The target is homogentisate 1,2-dioxygenase from Xanthomonadaceae.

Target sequence: MRLKNLLPAPLLLLAGALNAQSLPVGCDTFSWDVADELAVLRTEPRPIIVSDGSPGSEVRIELGSFRRAILRPQAEVRLAARPGKPMLEDDASGGLLTFRVPEDGRYRVSITTGHWIDVVDNGQVVRSLDFQGRRGCPLVHKIVEYDLPAGRDLQLQFIGGAALESGVAITRVRARK

Starting minibinder sequence: GLSREEVLELFEGIVQGFQRDLDFILRRFEREGSSEEVFAQDILDAFADFAEDLAALKRKMKA

Predicted starting complex, target first:
């Protein structure tokens, strides 16, 4: 190793790179194993302009991709379903993204803002199984878990947030042992 | 402006959301073994969310 040769070894200086990958304060208190979610959320998000819900306006999001959803004034959005939470902000933002899952199974939606989200299946809100929020985590605000069916389009509906953008990723929950 | 009925409906929705948050937090602590530190942080976050919702309702009432 470098220490015998009296230079800082690249491997030892990589400890600084490992520290750069350490979880920020506030992201280490999730009661779930969220390592997969946080790994996606550490990547650079690519922009995506959400749909306003009008016919022919669908915008697709792929699983495992961290996107910066550019939202619309909520009043301009034709919602896919009645939201599961009261709409409290007059100047709120929202919008729709369309996705499919490759297999029936358990999935998580992670967002970086205080928006309310619903997954909608043919006009019906899919019941969330659980959710966990961390107001102090700079990587993610909320993770919501669902059992989702394969074989058809689902919509991710944003409402009720003040921010004009929201980071978003959809991930599969790996099977438990 | 909101009518009194609309204010009460929105407030009830806010309370229901807070109650649901607490139900999940208690389940994680009692049945899934979350630590006391995680439990305390979950409670604090739920109260912060509830306070933000009440502040938003207050702003909406003044609009």
């Amino acid at each position: 190793m470098r220490l015998k040769n009296l230079l800082p070894a690249p491997l030892l200086l990589l400890a600084g790179a490992l520290n750069a990958q350490s979880l920020p304060v506030g992201c280490d208190t999730f009661s779930w194993d969220v390592a997969d979610e946080l790994a996606v959320l550490r990547t650079e998000p690519r922009p995506i302009i959400v749909s306003d819900g009008s016919p022919g306006s669908e915008v697709r999001i792929e699983l495992g991709s961290f996107r910066r959803a550019i939202l619309r004034p909520q009043a301009e959005v034709r919602l896919a379903a009645r939201p599961g939470k009261p709409m409290l902000e007059d100047d709120a933002s929202g919008g729709l993204l369309t996705f499919r899952v490759p297999e029936d199974g358990r999935y998580r939606v992670s967002i970086t803002t205080g928006h309310w989200i619903d997954v909608v299946d043919n006009g019906q809100v899919v019941r969330s199984l659980d959710f966990q929020g961390r107001r102090g985590c700079p990587l993610v605000h909320k993770i919501v878990e669902y059992d989702l069916p394969a074989g058809r389009d689902l919509q991710l509906q944003f409402i009720g947030g003040a921010a004009l953008e929201s980071g978003v990723a959809i991930t599969r929950v790996r099977a438990r042992k | 402006g909101l009518s009194r009925e609309e204010v009460l409906e929105l407030f009830e929705g806010i309370v229901q959301g807070f109650q649901r948050d607490l139900d999940f937090i208690l389940r994680r602590f009692e049945r899934e073994g979350s630590s006391e530190e995680v439990f305390a942080q979950d409670i604090l976050d739920a109260f912060a969310d509830f306070a933000e919702d009440l502040a938003a309702l207050k702003r909406k009432m003044k609009a």

All structures and binding changes below are computed predictions, not measurements.

## Candidate 1: D21L and R27L

The D21L/R27L variant is predicted to lose affinity relative to the starting design, the initial baseline. In the binder's first helix, D21 rests against target F131 and R27 forms a salt bridge with target D130. Leucine cannot supply that charge pair, but the variant has no reliable placement on the target, and neither replacement can be singled out.

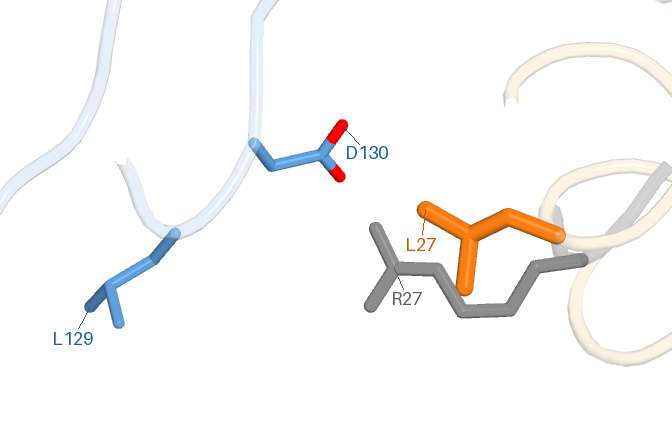
R27L near target L129 and D130, overlaid on the earlier pose, with the old side chain gray, the new one orange and target residues blue. Here and below, any dashes link polar atoms that lie close in one sampled model; a bond that most other predictions lack is treated as absent in the text.

## Candidate 2: D42T and R59I

The prediction for D42T with R59I is affinity-reducing. Both sites lie in the binder's second helix, where D42 pairs with target R134 and R59 with target E89. The replacements remove both charges, a plausible reason why no dependable binding mode emerges. The baseline stands.

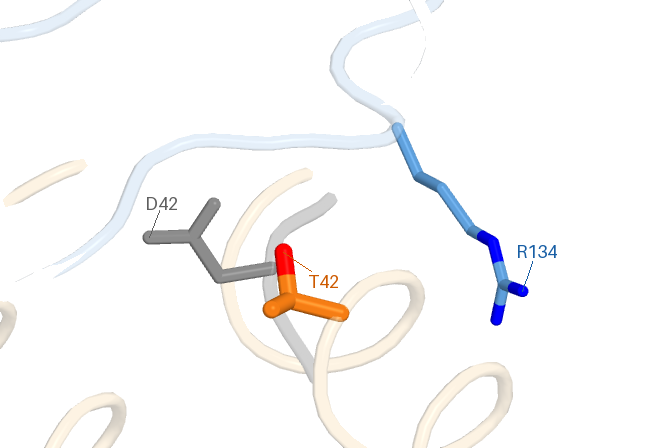
D42T beside target R134.

## Candidate 3: E52D

With E52D, the modelled interaction is essentially undisturbed. Aspartate is one methylene shorter than glutamate, yet it still makes the salt bridge from the second helix to target R135. This position appears to tolerate either acid, and the baseline keeps E52.

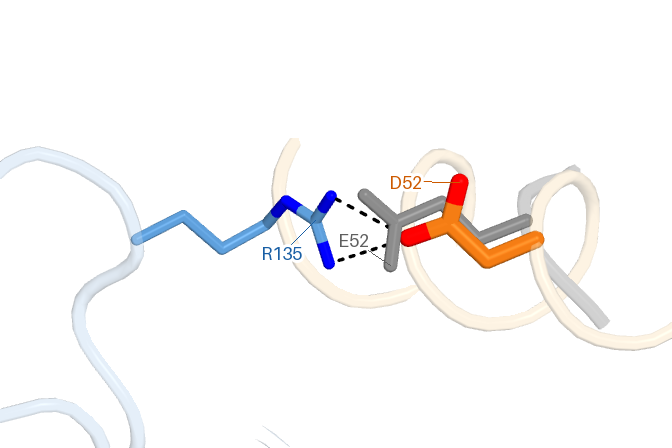
E52D beside target R135.

## Candidate 4: D45E

In silico, the D45E variant's affinity improves greatly over the baseline. D45, in the binder's second helix, merely leans on target R135. Glutamate lies along target G133, R134 and R135, forms a salt bridge with R135, and makes hydrogen bonds involving both its own backbone and that of R135. Binder Q41 also comes into contact with target R134.

The extra methylene probably lets the same charge reach a better position, where the target's strand turns into a loop. D45E is carried forward in the new baseline.

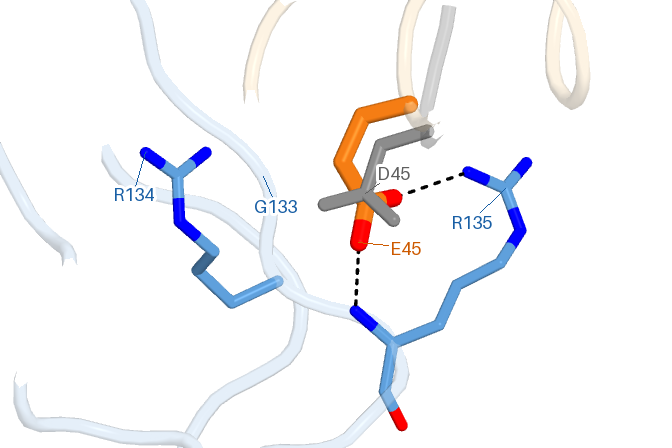
D45E against target G133, R134 and R135.

## Candidate 5: L10M and E45P

The L10M/E45P variant is expected to lose much of the baseline's affinity. L10, in the binder's first helix, touches target L88, while E45 holds target G133 to R135. Methionine remains hydrophobic, but proline lacks both the carboxylate and the amide hydrogen that supports a helix. The variant's placement is uncertain, so proline is only the likelier suspect.

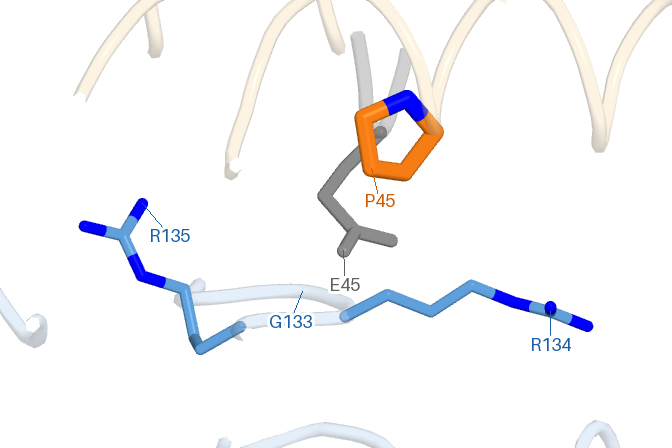
E45P near target G133, R134 and R135.

## Candidate 6: D42Q

D42Q is classed as strongly affinity-reducing in the prediction. Glutamine can make hydrogen bonds, but it cannot reproduce the salt bridge between binder D42 and target R134, and no convincing complex forms. Because this replacement comes alone, it suggests that the charge or compact shape of aspartate matters here.

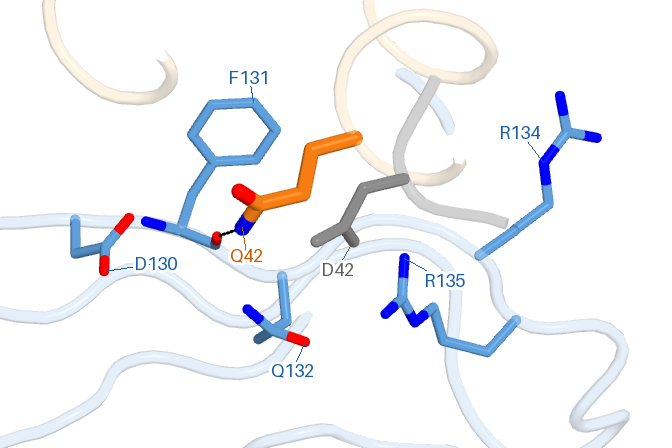
D42Q among target D130, F131, Q132, R134 and R135.

## Candidate 7: R28K

R28K undermines the predicted interaction. From the binder's first helix, arginine contacts target D130 and Q132, pairs with the D130 charge and donates a hydrogen bond to the F131 backbone. Lysine keeps only the D130 contacts, and binder F24 slips off target L129 and D130. Positive charge alone seems insufficient: arginine's broad guanidinium group can serve several partners at once.

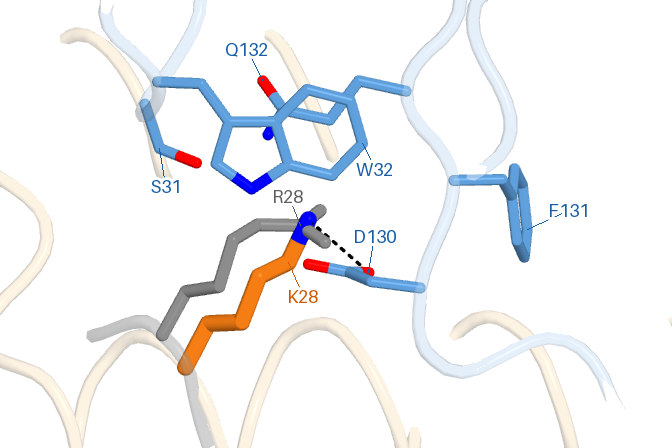
R28K with target S31, W32 and D130 to Q132.

## Candidate 8: D21P and E45D

The computed affinity of the D21P/E45D variant declines sharply relative to the baseline. Binder P21 still touches target F131. Binder D45 pairs with target R134 and keeps some contact with R135, but loses G133 and the R135 salt bridge. New hydrogen bonds, from binder R20 to target S128 and binder R28 to target S31, do not compensate. Either the shorter acid or a proline within the first helix could be responsible.

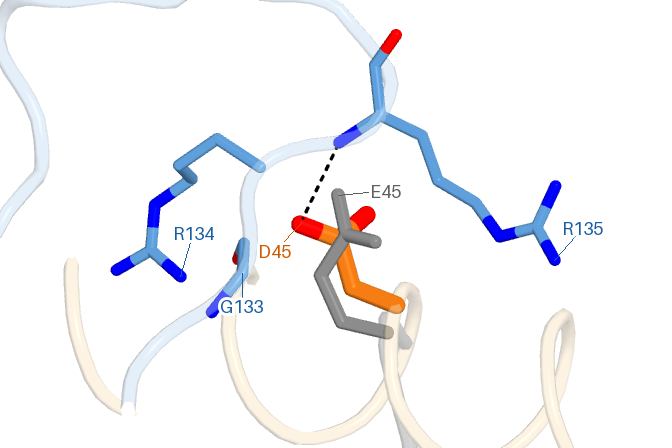
E45D beside target G133, R134 and R135.

## Candidate 9: E45D and E52Y

The E45D/E52Y variant is predicted to bind far more weakly. In the baseline, both binder glutamates form salt bridges with target R135. One replacement undoes the gain of candidate 4, and the other trades a charge for an aromatic ring. A poorer hold on R135 is a reasonable inference, though there is no trustworthy complex to inspect.

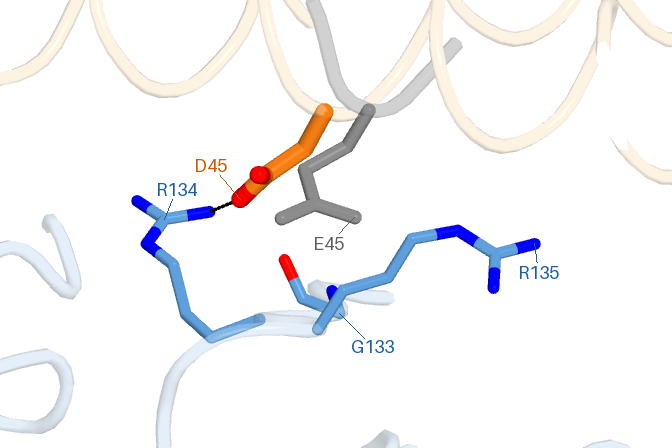
E45D near target G133 to R135.

## Candidate 10: E45P

On its own, E45P is computed to be strongly affinity-reducing. Proline removes the side chain that engages target G133 to R135 and may distort the second helix, and the binder finds no definite position. This replacement is thus enough to produce a large loss like that of candidate 5, without L10M.

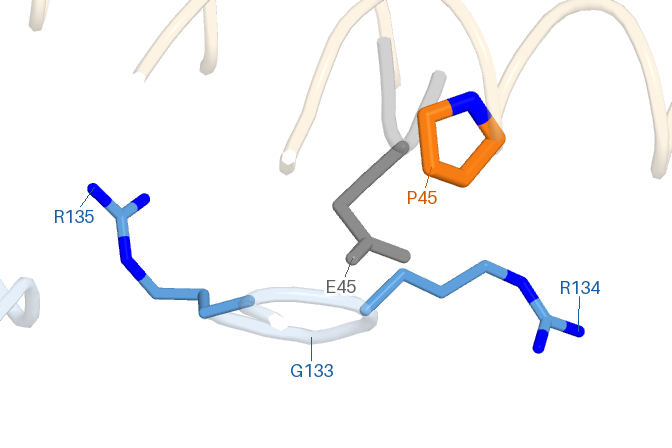
E45P opposite target G133, R134 and R135.

## Candidate 11: K60Y

With K60Y, the modelled interaction is severely undermined. Near the end of the binder's second helix, lysine lies against target L88 and pairs with target D90. Tyrosine touches both but cannot form the salt bridge, and binder D53 loses its contact with L88. Aromatic packing appears a poor substitute for the charge pair.

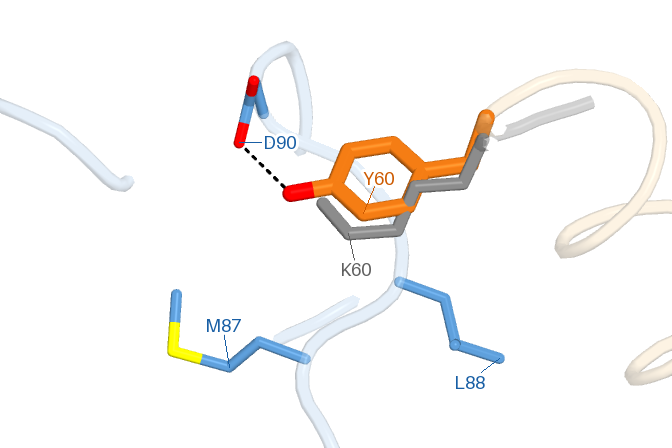
K60Y beside target M87, L88 and D90.

## Candidate 12: D53E

In silico, the D53E variant's affinity falls far below the baseline. This second-helix acid keeps its salt bridge with target K85 but leaves target L88. Binder I14 and A56 also lose L88, and binder R59 loses target E89. Gains elsewhere, including binder L10 on target M87, do not make up the difference. The lengthening that helps at position 45 seems here to push the binder out of register with the target loop.

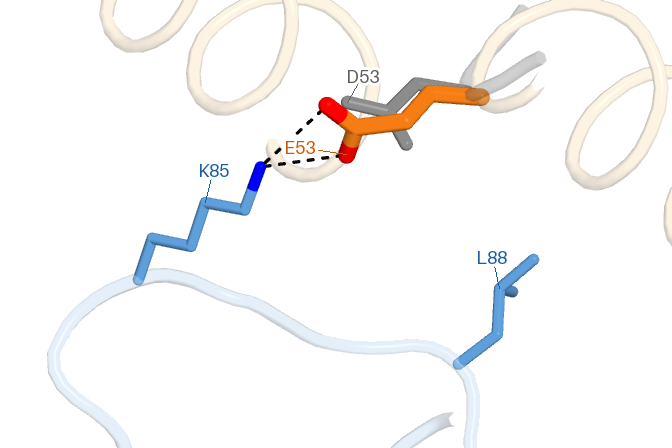
D53E beside target K85 and L88.

## Candidate 13: D21L

The D21L variant is expected to lose a great deal of affinity. Binder D21 sits against target F131, and leucine might seem a natural partner for an aromatic ring. Yet the variant cannot be placed with confidence. The contacts do not explain this preference for aspartate.

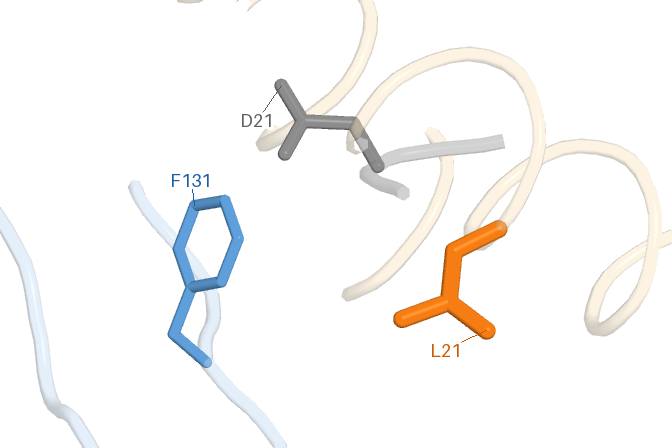
D21L beside target F131, overlaid on the earlier pose.

## Candidate 14: E45N

The prediction marks E45N as strongly affinity-reducing. Asparagine touches only target G133, giving up the packing on R134 and every interaction with R135, although binder Q41 gains target T29. Being both shorter and neutral, asparagine probably lacks the reach and charge that make glutamate effective.

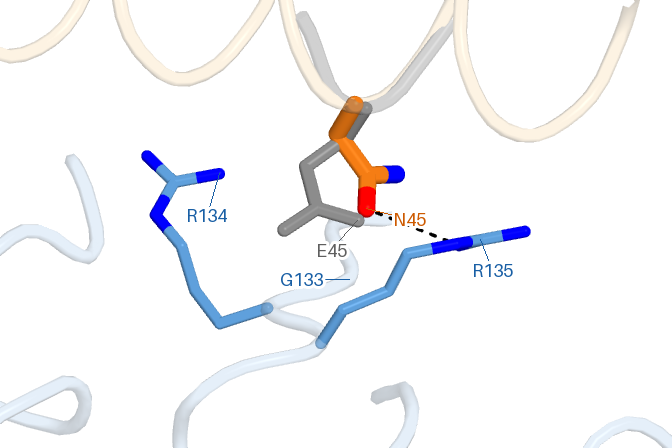
E45N with target G133, R134 and R135.

## Candidate 15: Q41M

Q41M leaves the predicted interaction about as it was. In the binder's second helix, methionine preserves glutamine's contact with target R134 and adds one with target T29. An extra contact need not bring a net benefit, and the baseline retains Q41.

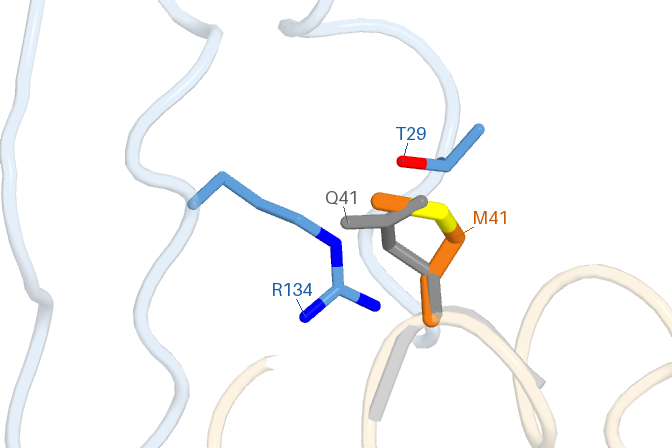
Q41M with target T29 and R134.

## Candidate 16: A56F

The A56F variant's computed affinity drops steeply from the baseline. A56, in the binder's second helix, presents just a methyl group to target L88. With phenylalanine there is no well-defined complex, perhaps because the ring is too bulky for a spot where helix and loop approach closely.

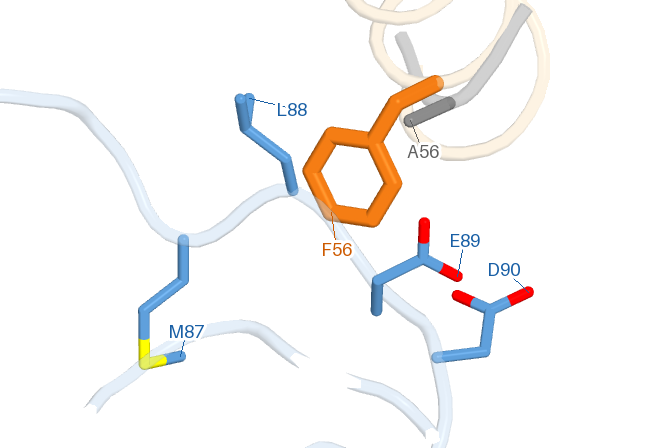
A56F facing target M87, L88, E89 and D90.

## Candidate 17: V38K and D42F

The V38K/D42F variant is predicted to lose affinity heavily. In the second helix, binder V38 nestles against target T29 and S31, and D42 pairs with target R134. The variant, whose placement is unreliable, adds a long cationic chain and removes that salt bridge. This fits the other losses at position 42, but the share due to V38K is unknown.

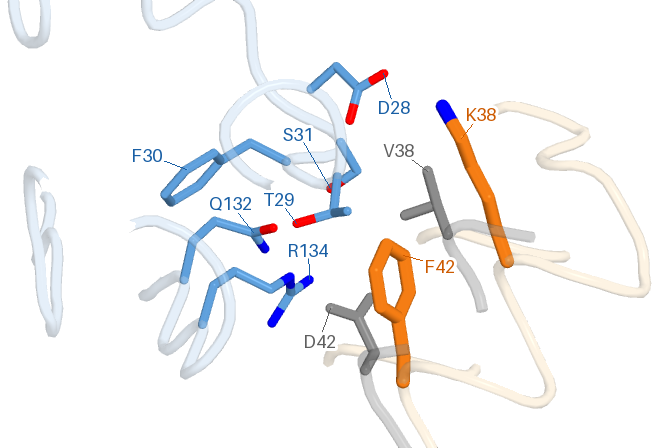
V38K and D42F near target D28 to S31, Q132 and R134.

## Candidate 18: Q41V

Q41V is computed to be affinity-enhancing. Valine keeps glutamine's contact with target R134 and adds target T29. Methionine reaches the same two residues without benefit, so the contacts alone do not explain the gain. A compact, branched side chain may fit more snugly or give up less freedom on binding. Q41V joins D45E in the baseline.

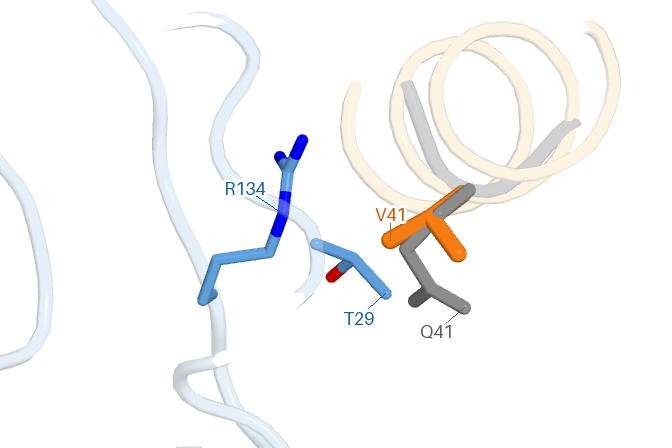
Q41V with target T29 and R134.

## Candidate 19: G17H and F24N

With G17H and F24N together, the modelled interaction is reinforced. Both lie in the binder's first helix. G17 has no steady partner, whereas histidine reaches target K85, W116 and F131. F24 covers target L129 to F131, whereas asparagine contacts only D130, to which it forms a hydrogen bond.

Neighbouring contacts shift too. Binder R20 gains a hydrogen bond to the target S128 backbone, while meeting the like-charged target R127. Binder R28 loses its packing on target D130 and its bond to the F131 backbone, and binder E32 no longer sits close to the like-charged D130. Added packing and a better polar match may both contribute, but neither replacement is tested alone. Both are carried forward.

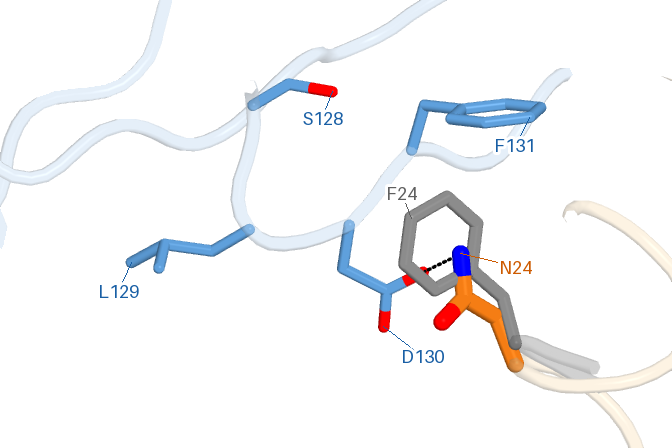
F24N beside target S128, L129, D130 and F131.

## The resulting design

Candidate 19 is the best design overall. It carries G17H, F24N, Q41V and D45E, and its predicted binding is far better than that of the starting design, with a confidently modelled interface.

Final sequence: GLSREEVLELFEGIVQHFQRDLDNILRRFEREGSSEEVFAVDILEAFADFAEDLAALKRKMKA

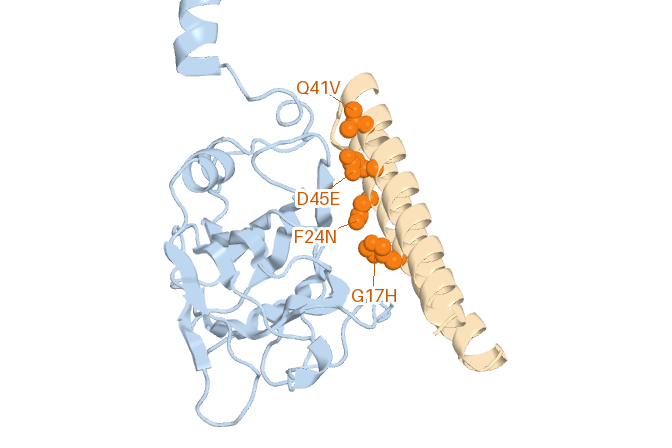
The final complex, with the target pale blue, the binder pale orange and the side chains of G17H, F24N, Q41V and D45E as orange spheres.

## What the target wants

The predictions favor an acidic face on the binder's second helix opposite target R134 and R135. Its centre is glutamate at position 45, supported by aspartate at 42, the untested D49, and either acid at 52. Beside these, compact valine at 41 suits target T29 and R134.

At the target loop from K85 to D90, they favor a close fit around L88, flanked by salt bridges. Binder L10, I14 and L57 provide hydrophobic contact, along with a small alanine at 56, while binder D53, R59 and K60 pair with target K85, E89 and D90, respectively.

Along the target strand bearing D130 and F131, they favor binder arginine at 28 and aspartate at 21, with R27 adding a salt bridge, and histidine at 17 combined with asparagine at 24.

They disfavor proline in the helical positions tried, removal of salt-bridging charges, leucine at 21 and a bulky ring at 56. Even replacements that preserve charge need care, since the predictions prefer the longer acid at 45, the shorter acid at 53, and arginine over lysine at 28.